The target is a ferritin-like diiron domain-containing protein from Nitrososphaeraceae. Its site is largely helical, with an adjoining loop and the end of the chain, and faces helices 2 and 3 of an 89-residue minibinder.

Target sequence: MGKTEKKILGKNAQVIIETLKKAYSDEMRIFHYFWYVGINMEGIGLVTYAQALKTQATGELMHAELLANRISELGGKAPSNPSEWERLSTIGPLDPVKHLTLRSALERATKFEGKAVENYNALAKKALELGDYVTYNLATTILADEVKDEQHTEDILMSLEVR

Starting binder: SKTEEDYLDDLEDIIRRFASGKIKSKRAVREADEVAGDLMNFLKDKLGVSNRQGWYIYFRILDFFLDFKNGKISADEAIDRIRDLVRNR

A model of the two together, with the target as the first chain:
């Protein structure tokens, strides 16, 4: 962490690091889930949506990288162990879906995206309160992506209900 | 550079090739999904169709294709419904 940033943030850097580690852990677990669902979908209509899920998984991995870089800038280290991701994560167990359907995948994706929107809005608020404008900007950038993703997934789910 | 009509022609070709036995069910389903998905993205990206309407068109195309594949409607009827759906959106 740079000398001036250390002076400005002081002990707040550690508080922000702990919050970022939770967000990072969520992103890694969500990345793995969307990737897993994308490669295992079957049947008509799942090929196009499977491709969309893989694209979204790549986006979550990019978010995880941005978070890990910010943790490093603050003098911390992103959690390297999957068991730590599960411990730190704000999302519940990611039990396997034995009979994966387009609808069940969309419903679960909507849940994850809604939780992400809530969490990044809270991270932005915390960063602002603690005077960390770099983390504030990062949180609002990721929040915008998650808001778009939630709307996109809801549009798909609603398209199934209307037909 | 493909046009809206090129995608519709591709969907017709898939339906006719399956109806004549030139391709098997698994391949026809995969090709129909791919073309319907590409058409959806073309409509959204090039013609300003909303995300919700694009996915609706995609799912409806697959519904008509599966009705044909399962013997509920003829090949000609499926083609007509798909073309009407897209053209009259």
């Amino acid at each position: 962490m740079g000398k001036t940033e250390k002076k400005i943030l002081g002990k707040n850097a550690q508080v922000i690091i702990e919050t970022l580690k939770k967000a990072y852990s969520d992103e890694m677990r969500i990345f793995h889930y969307f990737w897993y669902v994308g490669i295992n979908m079957e049947g008509i209509g799942l090929v196009t949506y499977a491709q969309a899920l893989k694209t979204q998984a790549t986006g979550e991995l990019m978010h995880a990288e941005l978070l890990a870089n910010r943790i490093s800038e603050l003098g911390g280290k992103a959690p390297s162990n999957p068991s730590e991701w599960e411990r730190l994560s704000t999302i519940g167990p990611l039990d396997p879906v034995k009979h994966l359907t387009l609808r069940s995948a969309l419903e679960r994706a909507t849940k994850f995206e809604g939780k992400a929107v809530e969490n990044y809005n809270a991270l932005a608020k915390k960063a602002l309160e603690l005077g960390d404008y770099v983390t504030y900007n990062l949180a609002t950038t990721i929040l915008a992506d998650e808001v778009k993703d939630e709307q996109h997934t809801e549009d798909i789910l609603m398209s199934l209900e209307v037909r | 550079s493909k046009t809206e009509e090129d995608y519709l022609d591709d969907l017709e070709d898939i339906i006719r090739r399956f109806a004549s036995g030139k391709i098997k069910s698994k391949r026809a389903v995969r090709e129909a999904d791919e073309v319907a998905g590409d058409l959806m993205n073309f409509l959204k990206d090039k013609l300003g169709v909303s995300n919700r309407q694009g996915w609706y068109i995609y799912f409806r195309i697959l519904d008509f294709f599966l009705d044909f594949k399962n013997g509920k409607i003829s090949a000609d009827e499926a083609i007509d419904r798909i073309r009407d759906l897209v053209r009259n959106r």

All complexes here are computed models, so every outcome is a prediction rather than a measurement. Each variant is made from the best design so far, called the reference, and compared with it. Residues belong to the binder unless marked as the target's.

## Positions 52 and 59

Problem: Helix 3's Arg52 forms a salt bridge with target Asp155, while Phe59 lies against target Leu102, Ile156, Leu160 and Arg163. What follows from Arg52 to Asn and Phe59 to Gln?

Solution: Predicted binding is far weaker, with no reliable complex. Losing both a charge pair and hydrophobic cover is the likely cause.

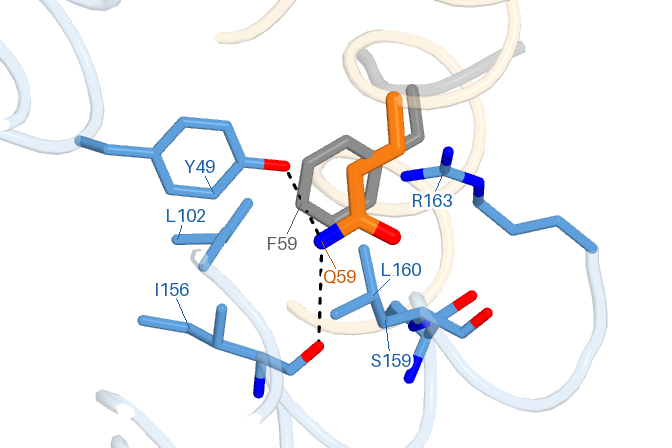
Phe59 to Gln, old side chain gray and new orange, with target residues including Leu102, Ile156 and Leu160 in blue. In every panel, a dashed line is a polar contact in that particular model; the description keeps to bonds found in a majority of the models.

## Positions 41 and 58

Problem: Asn41 in helix 2 has no stable contact; Tyr58 in helix 3 rests on target Thr48. How do Asn41 to Tyr and Tyr58 to Gln fare?

Solution: The pair is expected to enhance affinity and enters the reference. Gln58 still meets target Thr48, and Tyr41 grazes target Thr48 and Ala52, perhaps extending the interface. Neither substitution can be credited alone.

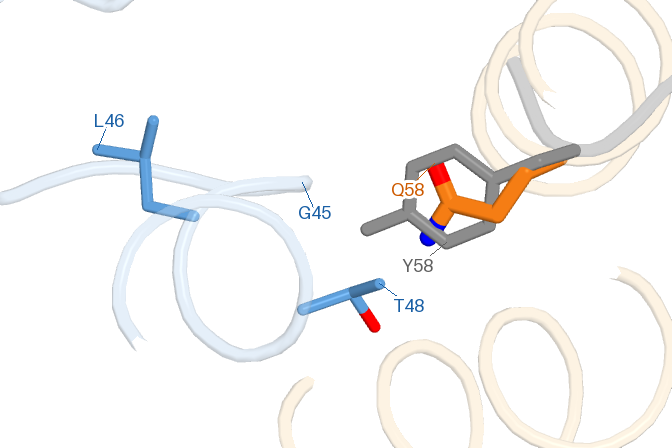
Tyr58 to Gln beside target Gly45, Leu46 and Thr48.

## Positions 52 and 66

Problem: Arg52 engages target Asp155, Met158 and Ser159; Leu66, further along helix 3, lacks a consistent partner. What about Arg52 to Leu with Leu66 to Val?

Solution: This is predicted to be strongly deleterious, and the binder's placement becomes uncertain. Leucine cannot keep the salt bridge, a plausible cost.

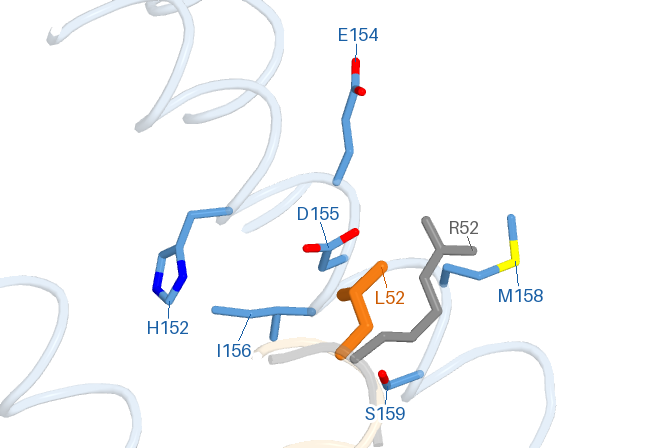
Arg52 to Leu, overlaid on the reference pose, near target Asp155, Met158 and Ser159.

## Positions 55 and 58

Problem: Helix 3's Trp55 covers target Thr48, Tyr49, Ala52 and Ile156, and Gln58 touches target Thr48. What do Trp55 to Val and Gln58 to Ser do?

Solution: They are expected to reduce affinity sharply. No dependable complex emerges, probably because small side chains cannot span the surface that the indole ring covers.

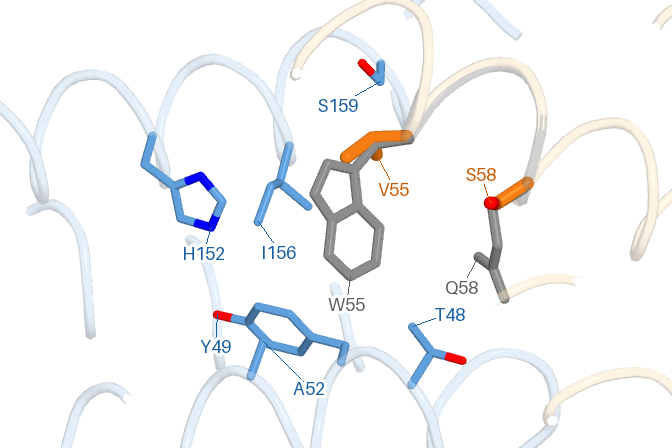
Trp55 to Val and Gln58 to Ser, overlaid on the reference pose, near target Thr48, Tyr49 and Ile156.

## Positions 33 and 60

Problem: Helix 2's Asp33 hydrogen-bonds to the target backbone at Val47 and Thr48; helix 3's Arg60 leans on target Arg163. What happens with Asp33 to Met and Arg60 to Asp?

Solution: Predicted binding is much weaker, and the interface is unresolved. Methionine cannot reproduce a carboxylate's hydrogen bonds, which may explain this, though Asp60 could contribute.

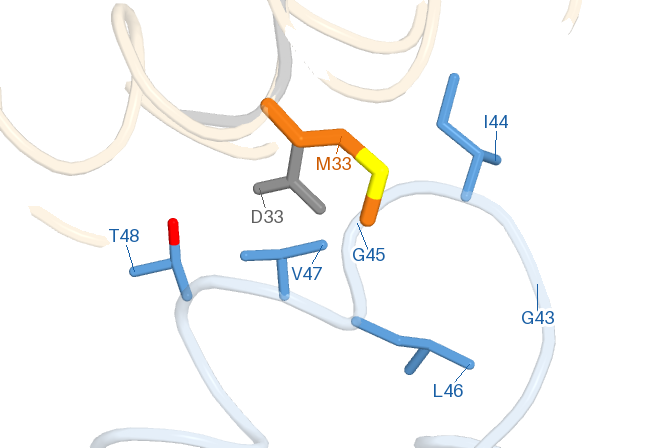
Asp33 to Met, overlaid on the reference pose, beside target Val47 and Thr48.

## Positions 30 and 51

Problem: Arg30 in helix 2 brushes target Val47; Asn51 in helix 3 hydrogen-bonds to target His152 and Asp155. What comes of Arg30 to Tyr and Asn51 to Tyr?

Solution: The pair is predicted to be highly deleterious, with no trustworthy arrangement. Added bulk might interfere, but this variant cannot tell us where.

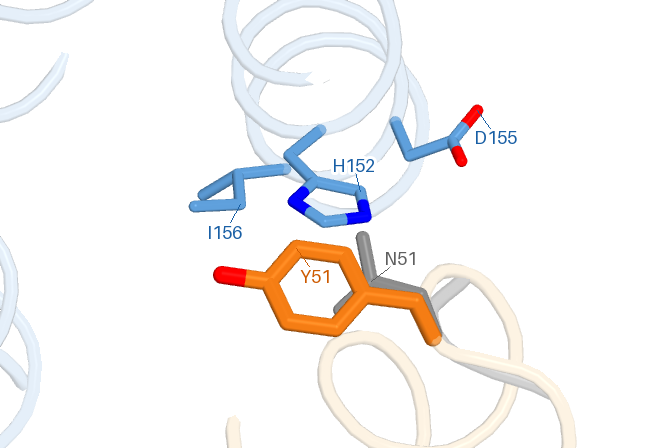
Asn51 to Tyr near target His152, Asp155 and Ile156.

## Positions 60 and 63

Problem: Arg60 and Asp63 in helix 3 both contact target Arg163, the aspartate through a salt bridge. How does the binder respond to Arg60 to Val and Asp63 to Gly?

Solution: Predicted binding is far weaker, and no clear placement remains. The lost charge pair probably matters, and both replacements may also destabilize the helix.

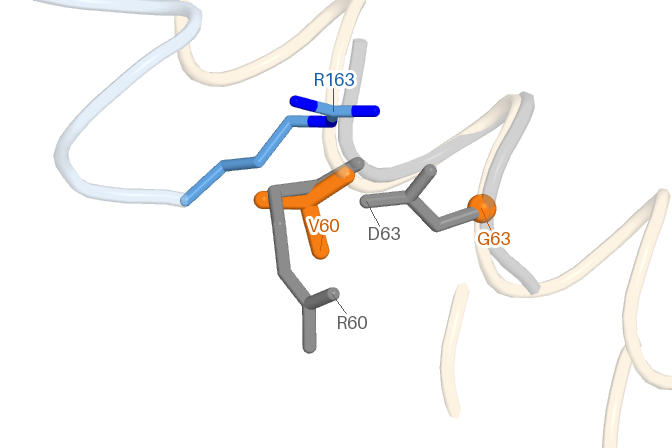
Arg60 to Val and Asp63 to Gly, overlaid on the reference pose, beside target Arg163.

## Positions 55 and 59

Problem: The rings of Trp55 and Phe59 both press against target Ile156 and its surroundings. What would you expect from Trp55 to Thr and Phe59 to Glu?

Solution: These are expected to reduce affinity greatly. The model cannot place the binder reliably, plausibly because both rings are gone and a charge faces nonpolar surface.

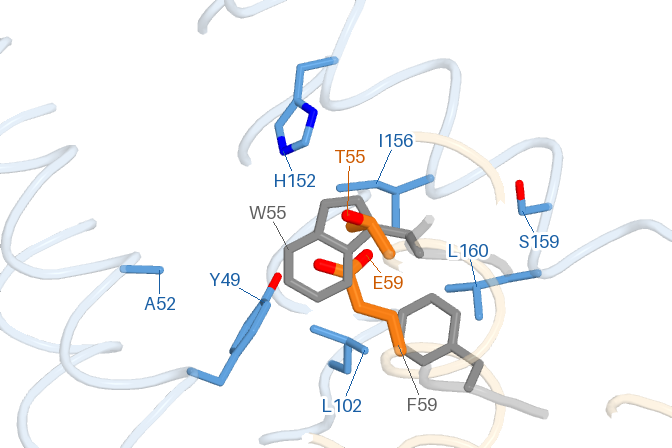
Trp55 to Thr and Phe59 to Glu near target Tyr49, Ile156 and Leu160.

## Positions 51 and 59

Problem: Asn51 bonds to target His152 and Asp155, while Phe59 covers the patch around target Leu160. Where do Asn51 to Tyr and Phe59 to Asn lead?

Solution: Predicted binding is much weaker, without a credible complex. Asparagine probably covers that patch poorly, although Tyr51's share remains unclear.

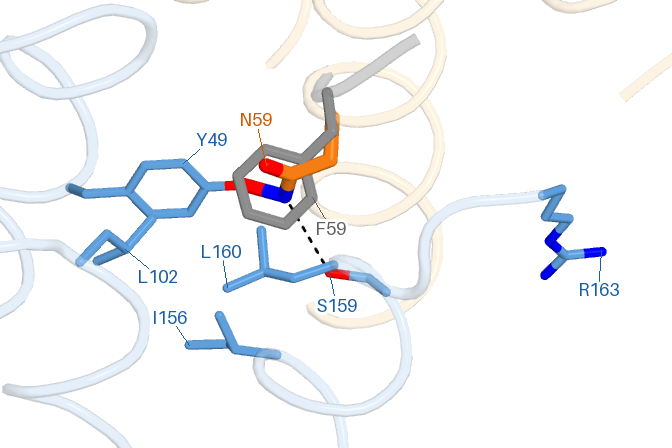
Phe59 to Asn near target Leu102, Ile156 and Leu160.

## Positions 58 and 66

Problem: Gln58 meets target Thr48; Leu66 has no lasting contact. What is the effect of Gln58 to Tyr and Leu66 to Glu?

Solution: It is predicted to be neutral, so the reference stays. Tyr58 also meets target Thr48, Glu66 finds no partner, and contacts gained and lost elsewhere may cancel.

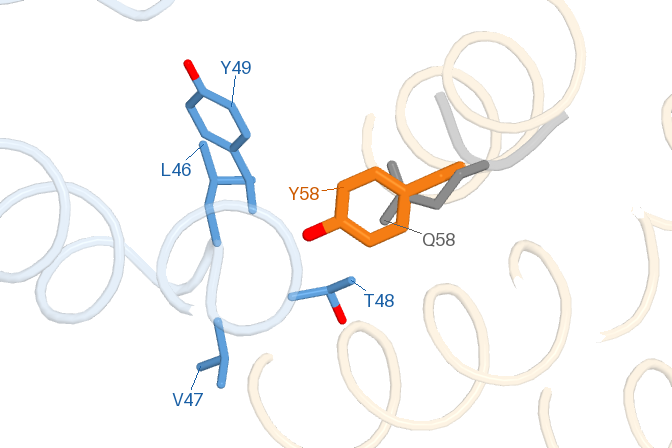
Gln58 to Tyr beside target Val47, Thr48 and Tyr49.

## Positions 51 and 58

Problem: Asn51 hydrogen-bonds to target His152 and Asp155, and Gln58 sits against target Thr48. How do Asn51 to Tyr and Gln58 to Phe compare?

Solution: Predicted binding is stronger, and both are carried forward. Tyr51 trades the hydrogen bonds for packing against target His152, while Phe58 keeps the target Thr48 contact, perhaps burying more surface. The earlier losses involving Tyr51 may therefore reflect its companion substitutions.

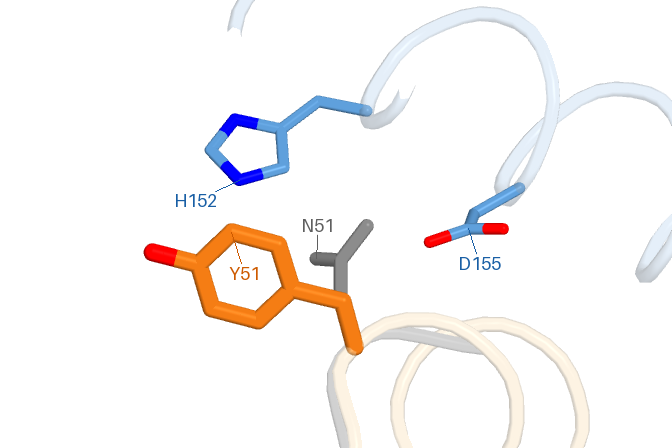
Asn51 to Tyr beside target His152 and Asp155.

## Positions 33 and 58

Problem: Asp33 now bonds to the target backbone from Leu46 to Thr48, and Phe58 adjoins target Thr48. What results from Asp33 to His and Phe58 to Arg?

Solution: They are predicted to be severely deleterious, leaving the complex undefined. Histidine probably fits the backbone groups poorly, and arginine's charge may be costly to bury.

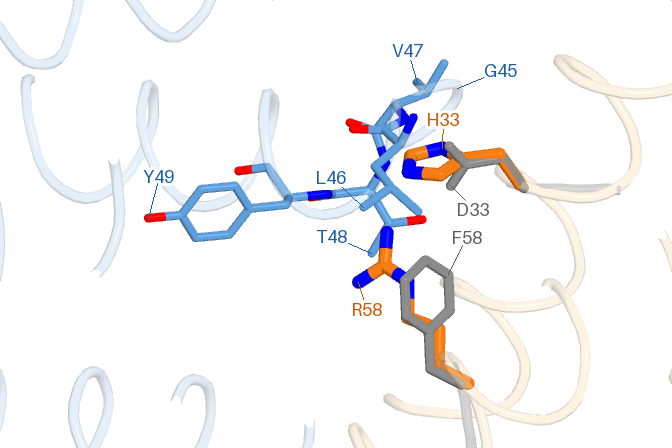
Asp33 to His and Phe58 to Arg, overlaid on the reference pose, near target Leu46, Val47 and Thr48.

## Positions 24 and 59

Problem: Lys24, in a loop, has no regular partner; Phe59 contacts target Leu102, Ile156, Ser159, Leu160 and Arg163. What about Lys24 to Ser with Phe59 to Asn?

Solution: The pair is expected to reduce affinity. Ser24 stays unengaged, while Asn59 hydrogen-bonds to target Tyr49, Ser159 and Arg163. Those bonds apparently cannot repay the lost hydrophobic packing.

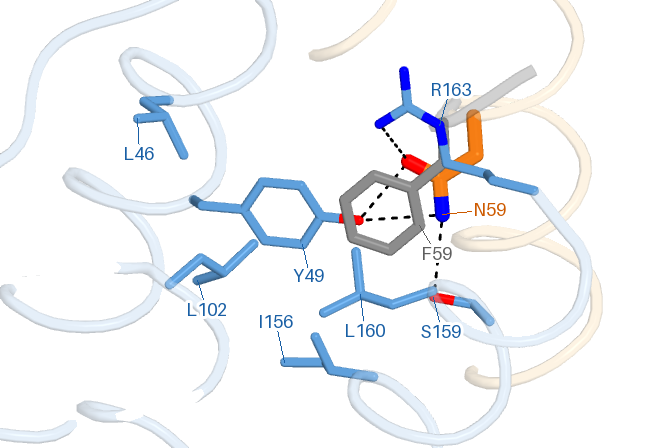
Phe59 to Asn near target Tyr49, Ser159 and Arg163.

## Positions 29 and 44

Problem: In helix 2, Val29 skims target Gly45, and Lys44 makes no stable contact. How do Val29 to Ala and Lys44 to Ile fare?

Solution: They are predicted to be beneficial and join the reference. Ala29 lightly touches target Ile44, while the binder's own Ile44 has no steady partner. These contacts do not explain the gain.

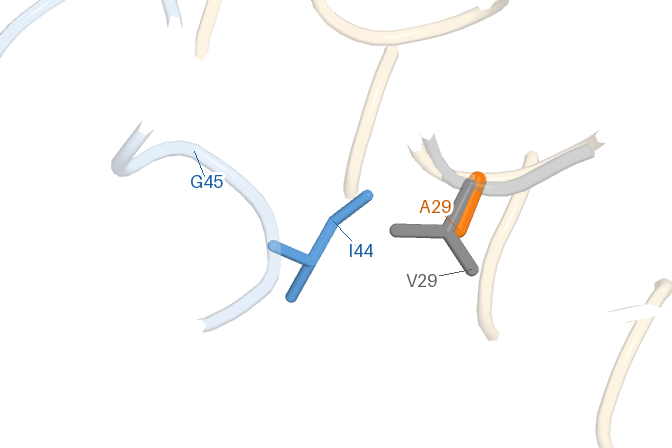
Val29 to Ala beside target Ile44 and Gly45.

## Positions 55 and 59 revisited

Problem: Trp55 reaches target Thr48, Tyr49 and Ile156, and Phe59 covers the adjacent leucines. What follows from Trp55 to Val and Phe59 to Val?

Solution: Predicted binding is far weaker, with no settled placement. Valine is nonpolar too, so size and shape seem to matter, as may its weaker preference for helices.

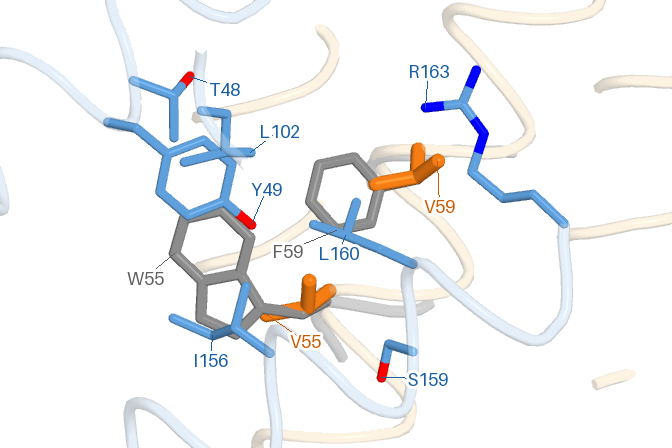
Trp55 to Val and Phe59 to Val near target Tyr49, Leu102 and Ile156.

## Positions 52 and 63

Problem: Arg52 forms a salt bridge with target Asp155, and Asp63 with target Arg163. What do Arg52 to Glu and Asp63 to Leu do?

Solution: They are expected to reduce affinity greatly. Glu52 still touches target Asp155, probably with repulsion, and Leu63 has no stable contact. Both bridges vanish, and Phe59 and Arg60 disengage from target Arg163.

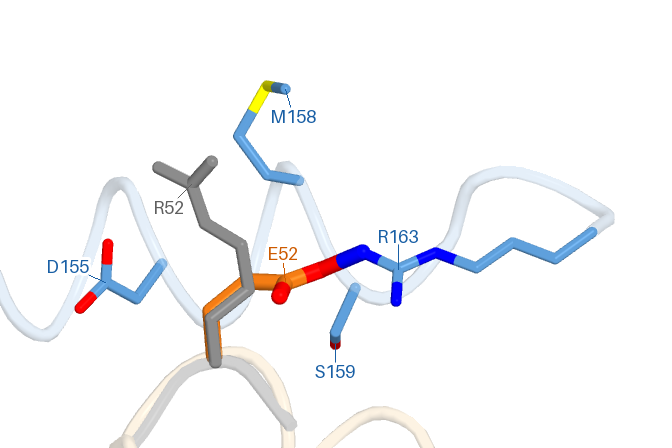
Arg52 to Glu near target Asp155, Met158 and Ser159.

## What the predictions favor

The best design carries Val29 to Ala, Asn41 to Tyr, Lys44 to Ile, Asn51 to Tyr and Tyr58 to Phe. Its predicted binding is far stronger than the starting binder's, with a confidently modelled interface.

Final binder: SKTEEDYLDDLEDIIRRFASGKIKSKRAAREADEVAGDLMYFLIDKLGVSYRQGWYIFFRILDFFLDFKNGKISADEAIDRIRDLVRNR

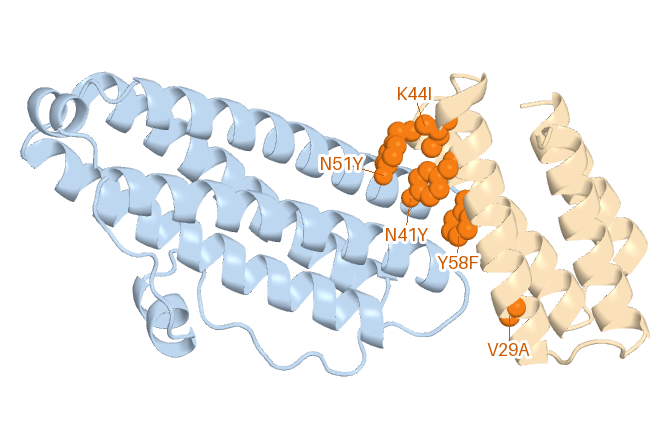
The final complex, target pale blue and binder pale orange, with side chains that differ from the start as orange spheres.

The predictions favor large aromatics, Trp55 and Phe59, over the hydrophobic surface around target Ile156. Around them they favor Asp33 bonded to the target backbone from Gly45 to Thr48, positive Arg52 opposite target Asp155, and negative Asp63 opposite target Arg163, which Tyr56 and Arg60 also contact.

Position 58 accepts Tyr, Gln or Phe, with Phe favored in combination with Tyr51. In the final model, nonpolar Leu62, Phe65 and Leu66 also gather on target Ile44.

Because substitutions come in pairs, individual roles remain inferences. The predictions nevertheless argue against small or polar residues at 55 and 59, against replacing Asp33, and against removing or reversing the charges at 52 and 63.